How can one binder suit a surface where greasy side chains lie right beside charged ones? It has to shield the first kind from water without stranding the second away from polar partners. Here a nanobody (VHH) meets that problem on the helices, strands and loops of a surface-adhesin protein E-like domain-containing protein from Betaproteobacteria.

Target sequence: MKTWASLFVILVLLGVMSWYWQSWDRNPEQKGKFQVYQSSDKLELSLDLDAIANVNEGFVRFVNQERFAATKQEPGLGISYQVRRLEGRADCKTRQYAFVNTSYWSAEGKHIYTQMFQLQRFNWTFVPVEPDSIADTMLQIVCRMAPEAPRQNIE

Starting nanobody: EVQLLESGGGEVQPGGSLRLSCAASGFTFSSSDFSWYRQAPGKQREWVSTIFSSGNTGYAESVKGRFTISRDNAKNTLYLQMSSLRAEDTAVYYCAKLVTYGGMIAAGDEPYWGQGTLVTVKP

Folding the sequences together gives this model.
Amino acid sequence: MKTWASLFVILVLLGVMSWYWQSWDRNPEQKGKFQVYQSSDKLELSLDLDAIANVNEGFVRFVNQERFAATKQEPGLGISYQVRRLEGRADCKTRQYAFVNTSYWSAEGKHIYTQMFQLQRFNWTFVPVEPDSIADTMLQIVCRMAPEAPRQNIE
Amino acid sequence: EVQLLESGGGEVQPGGSLRLSCAASGFTFSSSDFSWYRQAPGKQREWVSTIFSSGNTGYAESVKGRFTISRDNAKNTLYLQMSSLRAEDTAVYYCAKLVTYGGMIAAGDEPYWGQGTLVTVKP
């Protein structure tokens, strides 16, 4: 009786560990943070799906990434970059968005510069999206993910 | 250099009409997207209307059916025809040139703003 119960428990634990390991290996897309939603020879656009969150006033926080094929200059900052990450706020009811902070990265993913402060709410510029545009595709992904996204108590 | 100059603001009675103009220079007008925004004293700037280079338009719910955005690519001029004006339409109106990369509006860049034109609807 004890020998059979111990064997059963060991086999169950081995089965659970094997199932967990197989589940981990079978979800390779969960390892990528950024989902590409538009690509051209000059620019790749992607969203950080893990950054999507419900925030104050019914907005949805998101992070958009622009990867340029050529090195870009930001003369006001004296930097060169190939990747720009934009933190945004989506209003899924009105189908508008605003970008509220910016960071700059190398092609290899090395951090270069981040704006010190997020824009104050009264400086946010919400813009609408044209139906079937690239920006509409971005908002469709953000707003589709929002019901299952975590809540953050931020502006 | 991008230049935007609004005109056509003024005082009007409730139910009246005004046409705002935005003269543009320093860029290719016909391939650009434009918006009107407005800001009442003590309030946040709010979106009013957008016209895309495609000719497609969009309107805030508060102005639908009363305001019409249009463009004249030959004159490099953006218009906002306002009718059935109400006291709550009193604001400084700004035209804005949207910045795009690869056809995406506001790809991380702030719009170019005009100086604004005041519209006052008398109570």

Every structure and every effect on binding here is computed, not measured. Numbering runs sequentially along each chain, without an antibody scheme. Substituted residues belong to the binder and their contact partners to the target. Each mutant is built on the best design so far, the incumbent.

## Mutant 1: CDR2 and CDR3

Binder F52 rests against target E130, and M104 against helical I134, A135 and M138. How do F to D at position 52 and M to F at position 104 affect the thermodynamic favourability of binding?

It is predicted to drop sharply. No reliable pose emerges. Aspartate may repel E130, but the two substitutions cannot be separated.

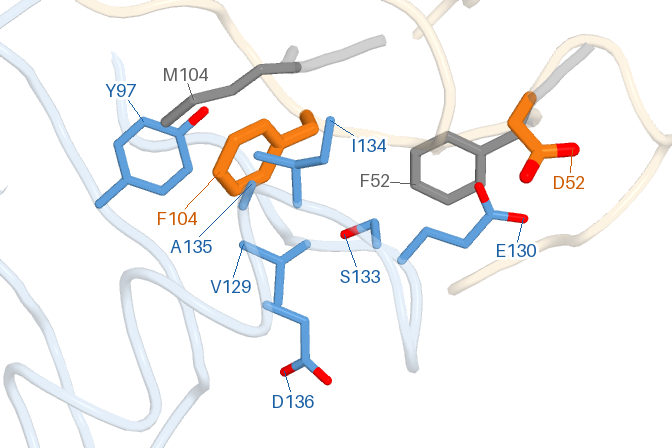
Substitutions at 52 and 104 on the earlier pose, with old side chains gray, new ones orange, and target residues, including E130 and I134, blue. In every panel, a dashed line is a polar contact in that particular model; the text goes by what most predictions agree on, which may be fewer bonds.

## Mutant 2: CDR3

Y101 grazes target L43 and R84, while G108 skims E66, R84, L86 and F99. Do Y to D at position 101 and G to A at position 108 gain affinity?

No, predicted affinity is about the same, so the incumbent stays. Neither new residue holds a steady contact, and there was probably little to lose.

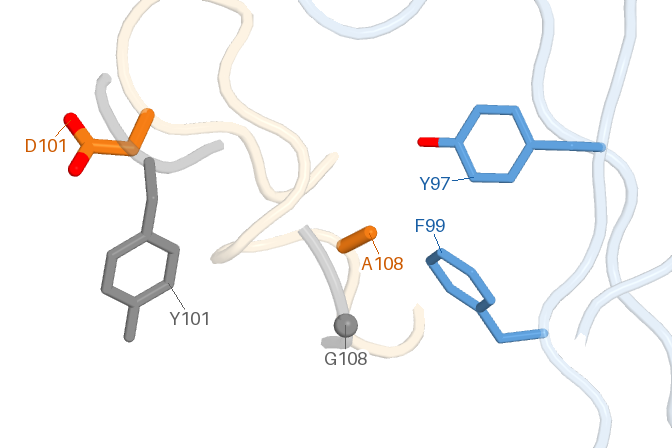
Substitutions at 101 and 108 with target Y97 and F99, the old binder overlaid on the new pose.

## Mutant 3: CDR3

Y101 has only those glancing contacts, and the I105 backbone hydrogen-bonds to target Y97. With Y to F at position 101 and I to Q at position 105, does binding match, exceed or fall short of the incumbent's?

It is predicted to exceed it, and both substitutions carry forward. F101 settles against F99, I134, A135 and M138, Q105 has no lasting contact, and framework Q44 gains a hydrogen bond to target R121. Burying the ring may help, though neither substitution is tested alone.

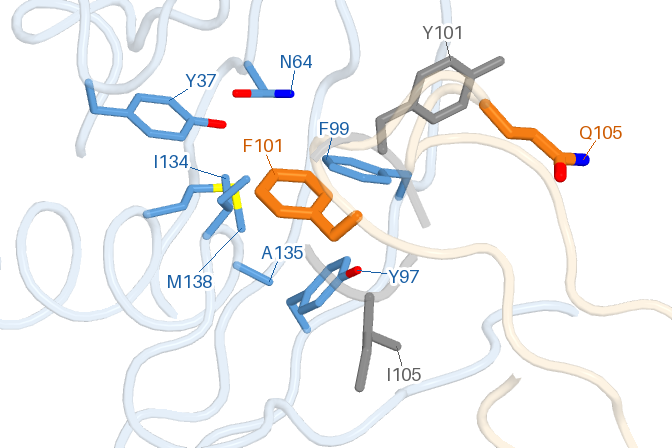
Substitutions at 101 and 105 with target Y97, F99 and M138, the old binder overlaid on the new pose.

## Mutant 4: CDR2

T50 lies against target P128, and F52 against V129 and E130. How does the favourability of binding respond to T to L at position 50 and F to L at position 52?

It falls steeply in the prediction, leaving no trustworthy pose. Branched leucines may fit this target loop poorly.

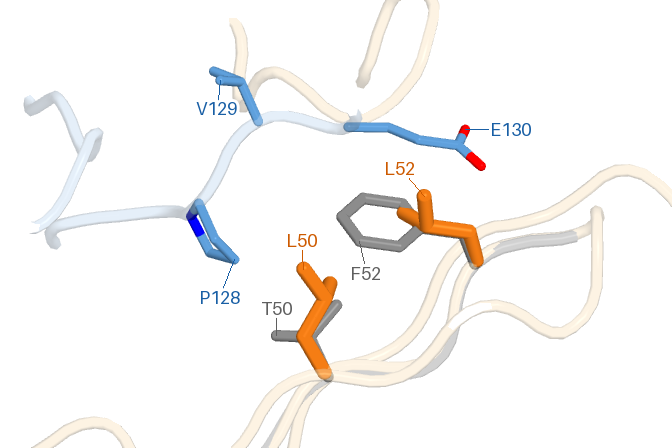
Leucines at 50 and 52 on the earlier pose, with target P128, V129 and E130.

## Mutant 5: CDR3

G102 brushes target L45, while A106 and G108 both skim E66 and R84. Is affinity gained with G to F at position 102, A to L at position 106 and G to D at position 108?

No, predicted affinity is far lower, and the binder cannot be placed with confidence. Losing two glycines may cost the loop clearance or flexibility.

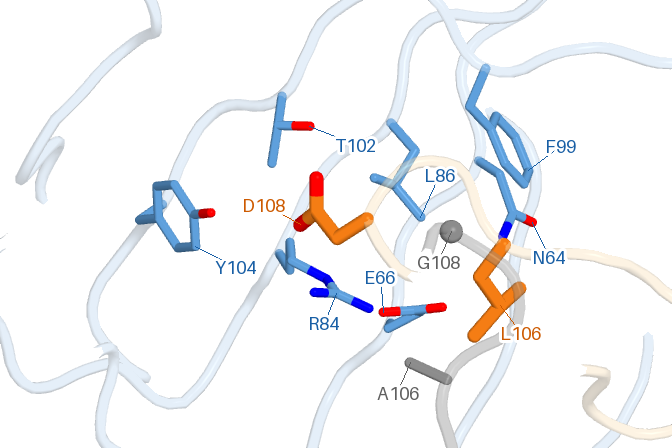
Substitutions at 106 and 108 on the earlier pose, with target E66, R84 and L86.

## Mutant 6: CDR3

G108 lightly touches target strand residues E66, R84, L86 and F99. Does G to W at position 108 retain, exceed or fall short of the incumbent's binding?

Predicted binding falls far short, with no dependable pose. Alanine was tolerated here in mutant 2, so tryptophan is probably too large.

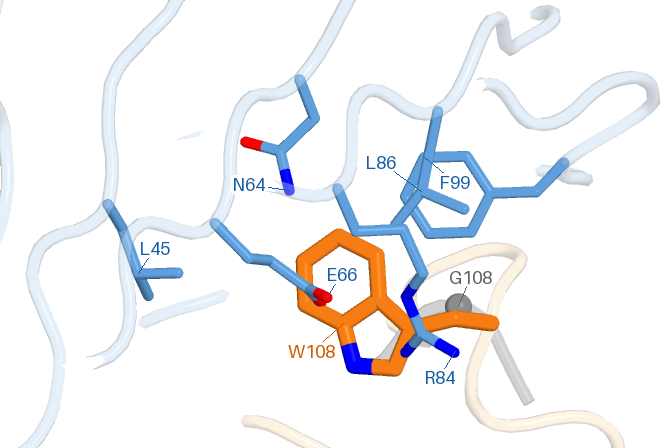
Tryptophan at 108 on the earlier pose, with target E66, R84, L86 and F99.

## Mutant 7: CDR3

F101 sits on target F99, I134, A135 and M138, M104 now just reaches K42, and A106 grazes E66 and R84. How do F to Y at position 101, M to L at position 104 and A to L at position 106 affect the favourability of binding?

It is predicted to rise, and all three join the incumbent. The pose shifts: Y101 meets L43, L45 and I134, L104 covers L45, A135 and M138, and L106 leans on E66. The G102 backbone hydrogen-bonds to those of I134 and A135, and the G103 backbone to Y97, while binder P111 leaves target T125. The loop as a whole probably seats better.

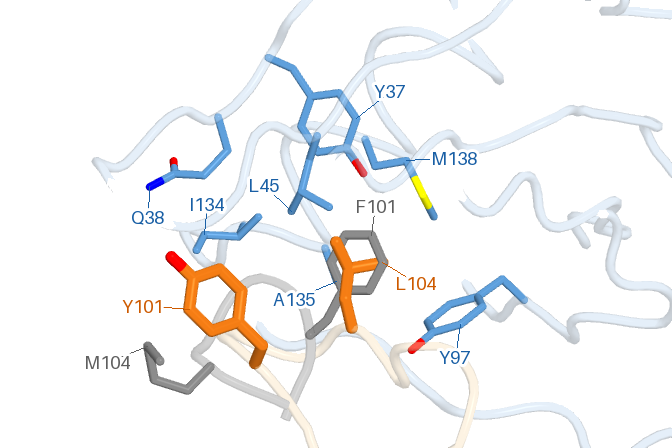
Substitutions at 101 and 104 with target L45, I134, A135 and M138.

## Mutant 8: CDR2 and CDR3

F52 contacts target E130, and the Q105 backbone bonds to Y97. A107 nestles against R84 and L86, its backbone hydrogen-bonding to E66 and R84. Do F to Y at position 52, Q to I at position 105 and A to P at position 107 gain affinity?

No, computed affinity drops greatly. Y52 adds a hydrogen bond to the P128 backbone and I105 reaches V127, but P107 keeps only L86. Proline has no backbone NH to donate, and the lost bonds may outweigh the additions.

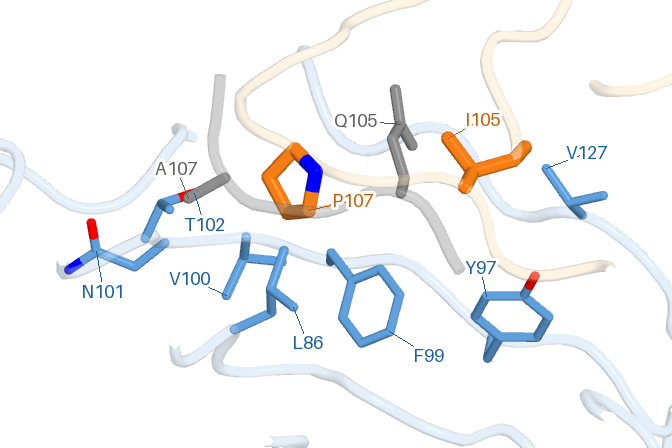
Substitutions at 105 and 107 with target L86, Y97 and V127, the old binder overlaid on the new pose.

## Mutant 9: CDR3

L98 grazes target V127, and Y101 lies on L43, L45 and I134. What do L to I at position 98 and Y to R at position 101 do to the favourability of binding?

It is predicted to plunge. I98 presses on V127, but R101 finds no stable partner, and framework Q44 loses target F122. Charge at 101, tolerated in mutant 2, probably costs more now that this position covers a hydrophobic patch.

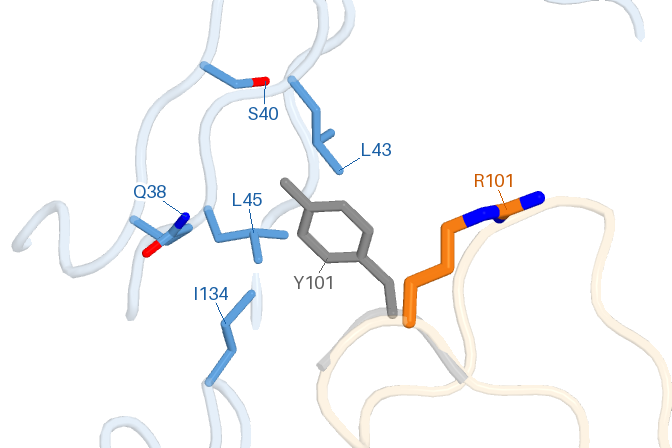
Arginine at 101 with target L43, L45 and I134.

## Mutant 10: CDR2

T50 rests on target P128. With T to F at position 50, does binding match, exceed or fall short of the incumbent's?

Modelled binding falls far short. F50 still touches P128, so the contacts do not explain the loss. Together with mutant 4, this suggests limited room.

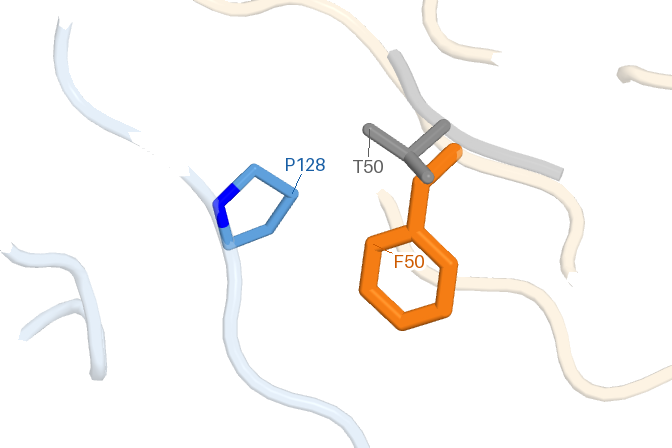
Phenylalanine at 50 with target P128.

## Mutant 11: CDR2 and CDR3

F52 contacts target E130, G102 bonds to the I134 and A135 backbones, and L106 leans on E66. Is affinity gained with F to S at position 52, G to Y at position 102 and L to Y at position 106?

No, predicted affinity is much weaker, and no convincing pose forms. Among several possible causes, tyrosine at 102 could push the loop off the helix.

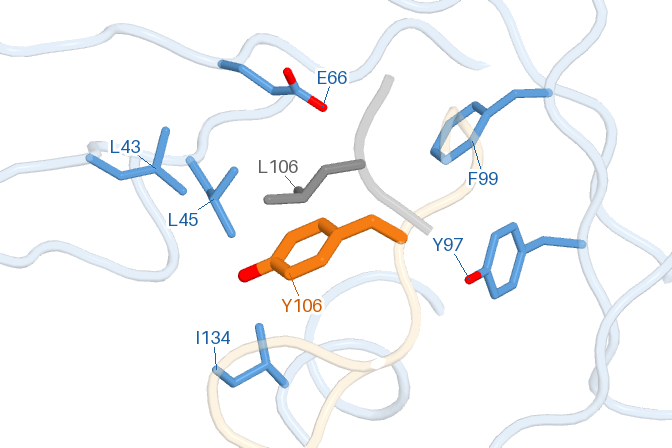
Tyrosine at 106 on the earlier pose, with target L43, L45 and E66.

## Mutant 12: CDR3

A107 touches target R84 and L86 and makes backbone hydrogen bonds to E66 and R84. Does A to W at position 107 retain, exceed or fall short of the incumbent's binding?

It is predicted to fall short. W107 spreads over target R84, L86, F99, V100, N101, T102 and L119, but the backbone bonds vanish. Wider packing apparently fails to repay them.

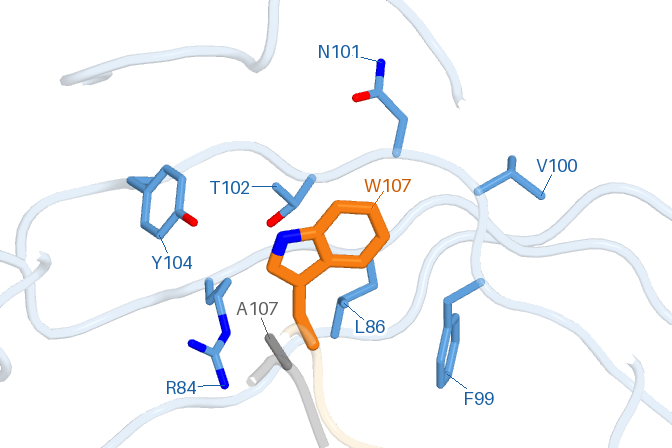
Tryptophan at 107 with target R84, L86 and F99.

## Mutant 13: CDR3

The incumbent still has A107 bonded to target E66 and R84. How does A to Y at position 107 affect the favourability of binding?

It goes down in the prediction. Y107 lies against R84, L86 and T102 and hydrogen-bonds to Q115, yet the backbone bonds are again lost. A large ring probably displaces the main chain.

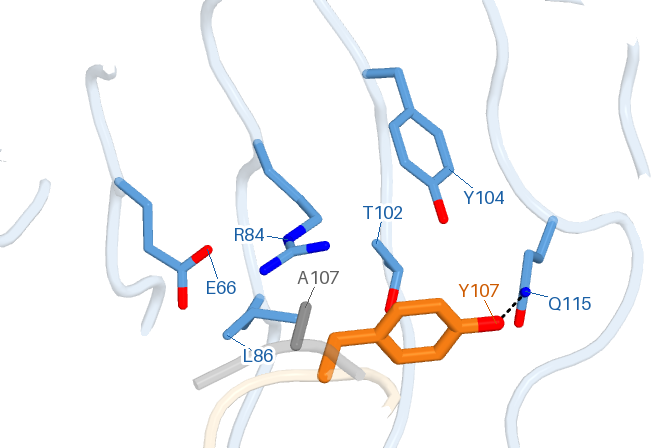
Tyrosine at 107 with target R84, L86, T102 and Q115.

## Mutant 14: CDR2 and CDR3

F52 rests on target E130, while backbone bonds link Q105 to Y97 and A107 to E66 and R84. Do F to Y at position 52, Q to I at position 105 and A to V at position 107 gain affinity?

No, expected affinity falls heavily, and the pose is uncertain. Branched valine may crowd the strands, though the substitutions shared with mutant 8 could also be responsible.

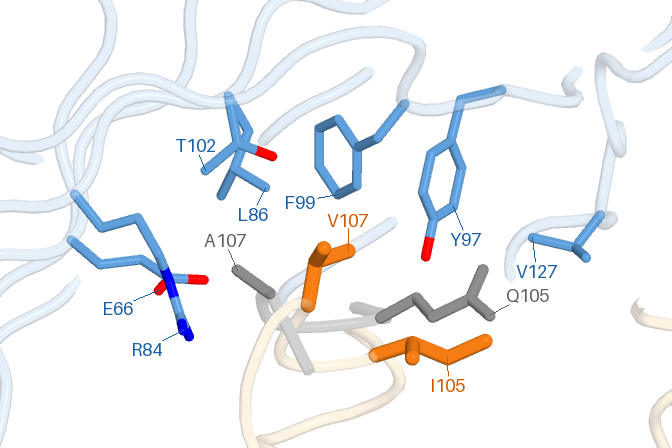
Substitutions at 105 and 107 with target E66, R84 and Y97.

## Mutant 15: CDR3

L104 covers target L45, A135 and M138. With L to I at position 104, does binding match, exceed or fall short of the incumbent's?

Predicted binding exceeds it, making this mutant the incumbent. I104 keeps those partners and adds target Y37 and I134, while framework Q44 gains a hydrogen bond to the target R121 backbone. The two side chains are isomers, so shape is the likely explanation.

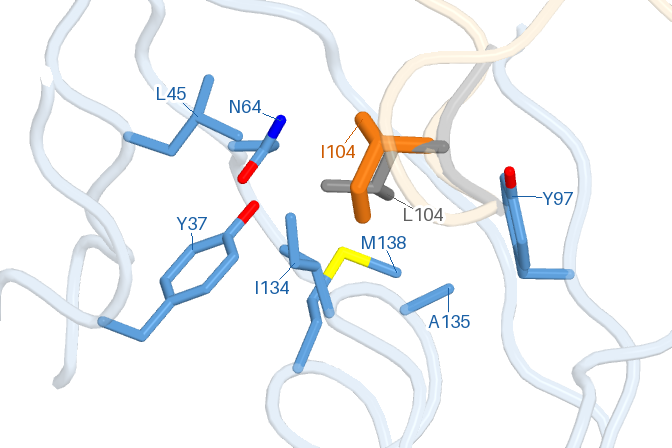
Isoleucine at 104 with target Y37, L45, I134 and M138.

## Mutant 16: CDR2 and CDR3

S54 hydrogen-bonds to target E130, and L106 lies against L43 and E66. How do S to R at position 54 and L to N at position 106 affect the favourability of binding?

It is predicted to fall sharply, with no reliable pose. Arginine may be too long to replace serine despite its complementary charge, and asparagine may give up nonpolar packing.

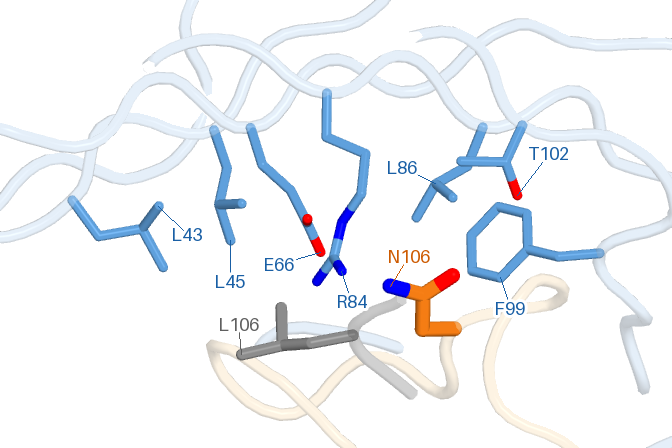
Asparagine at 106 with target L43, L45 and E66.

## Reading the interface

The best design overall is mutant 15, predicted to bind far better than the start. It differs by M to I at position 104, I to Q at position 105 and A to L at position 106.

Its sequence: EVQLLESGGGEVQPGGSLRLSCAASGFTFSSSDFSWYRQAPGKQREWVSTIFSSGNTGYAESVKGRFTISRDNAKNTLYLQMSSLRAEDTAVYYCAKLVTYGGIQLAGDEPYWGQGTLVTVKP

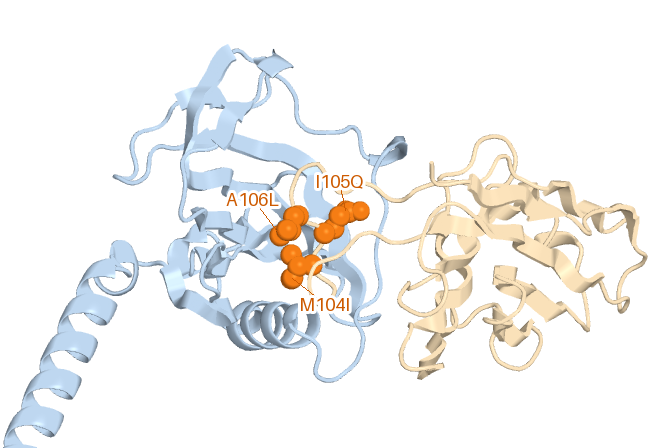
The final complex, with the target pale blue, the binder pale orange and side chains that differ from the start as orange spheres.

In CDR3, the predictions favor hydrophobic side chains interspersed with small residues. Binder Y101 and I104 cover the patch around target L45 and I134, and L106 meets target L43 and E66. Glycines at 102 and 103 and alanine at 107 probably let the backbone approach closely enough to hydrogen-bond. Q105 also bonds through its backbone, so its side-chain preference is less clear.

In CDR2, they favor compact T50 against target P128, with aromatic F52 and small, polar S54 and N56 around target E130. Framework Y37, Q44, W47 and W113 complete the interface, mainly along target R121 to P128.

The predictions argue most directly against large rings at binder positions 50, 107 and 108, each tested alone. Combined substitutions also suggest avoiding replacement of F52, bulk at 102, and charge at 101 once it packs against the target. Where the choice arises, they favor preserving backbone hydrogen bonds over adding side-chain contacts.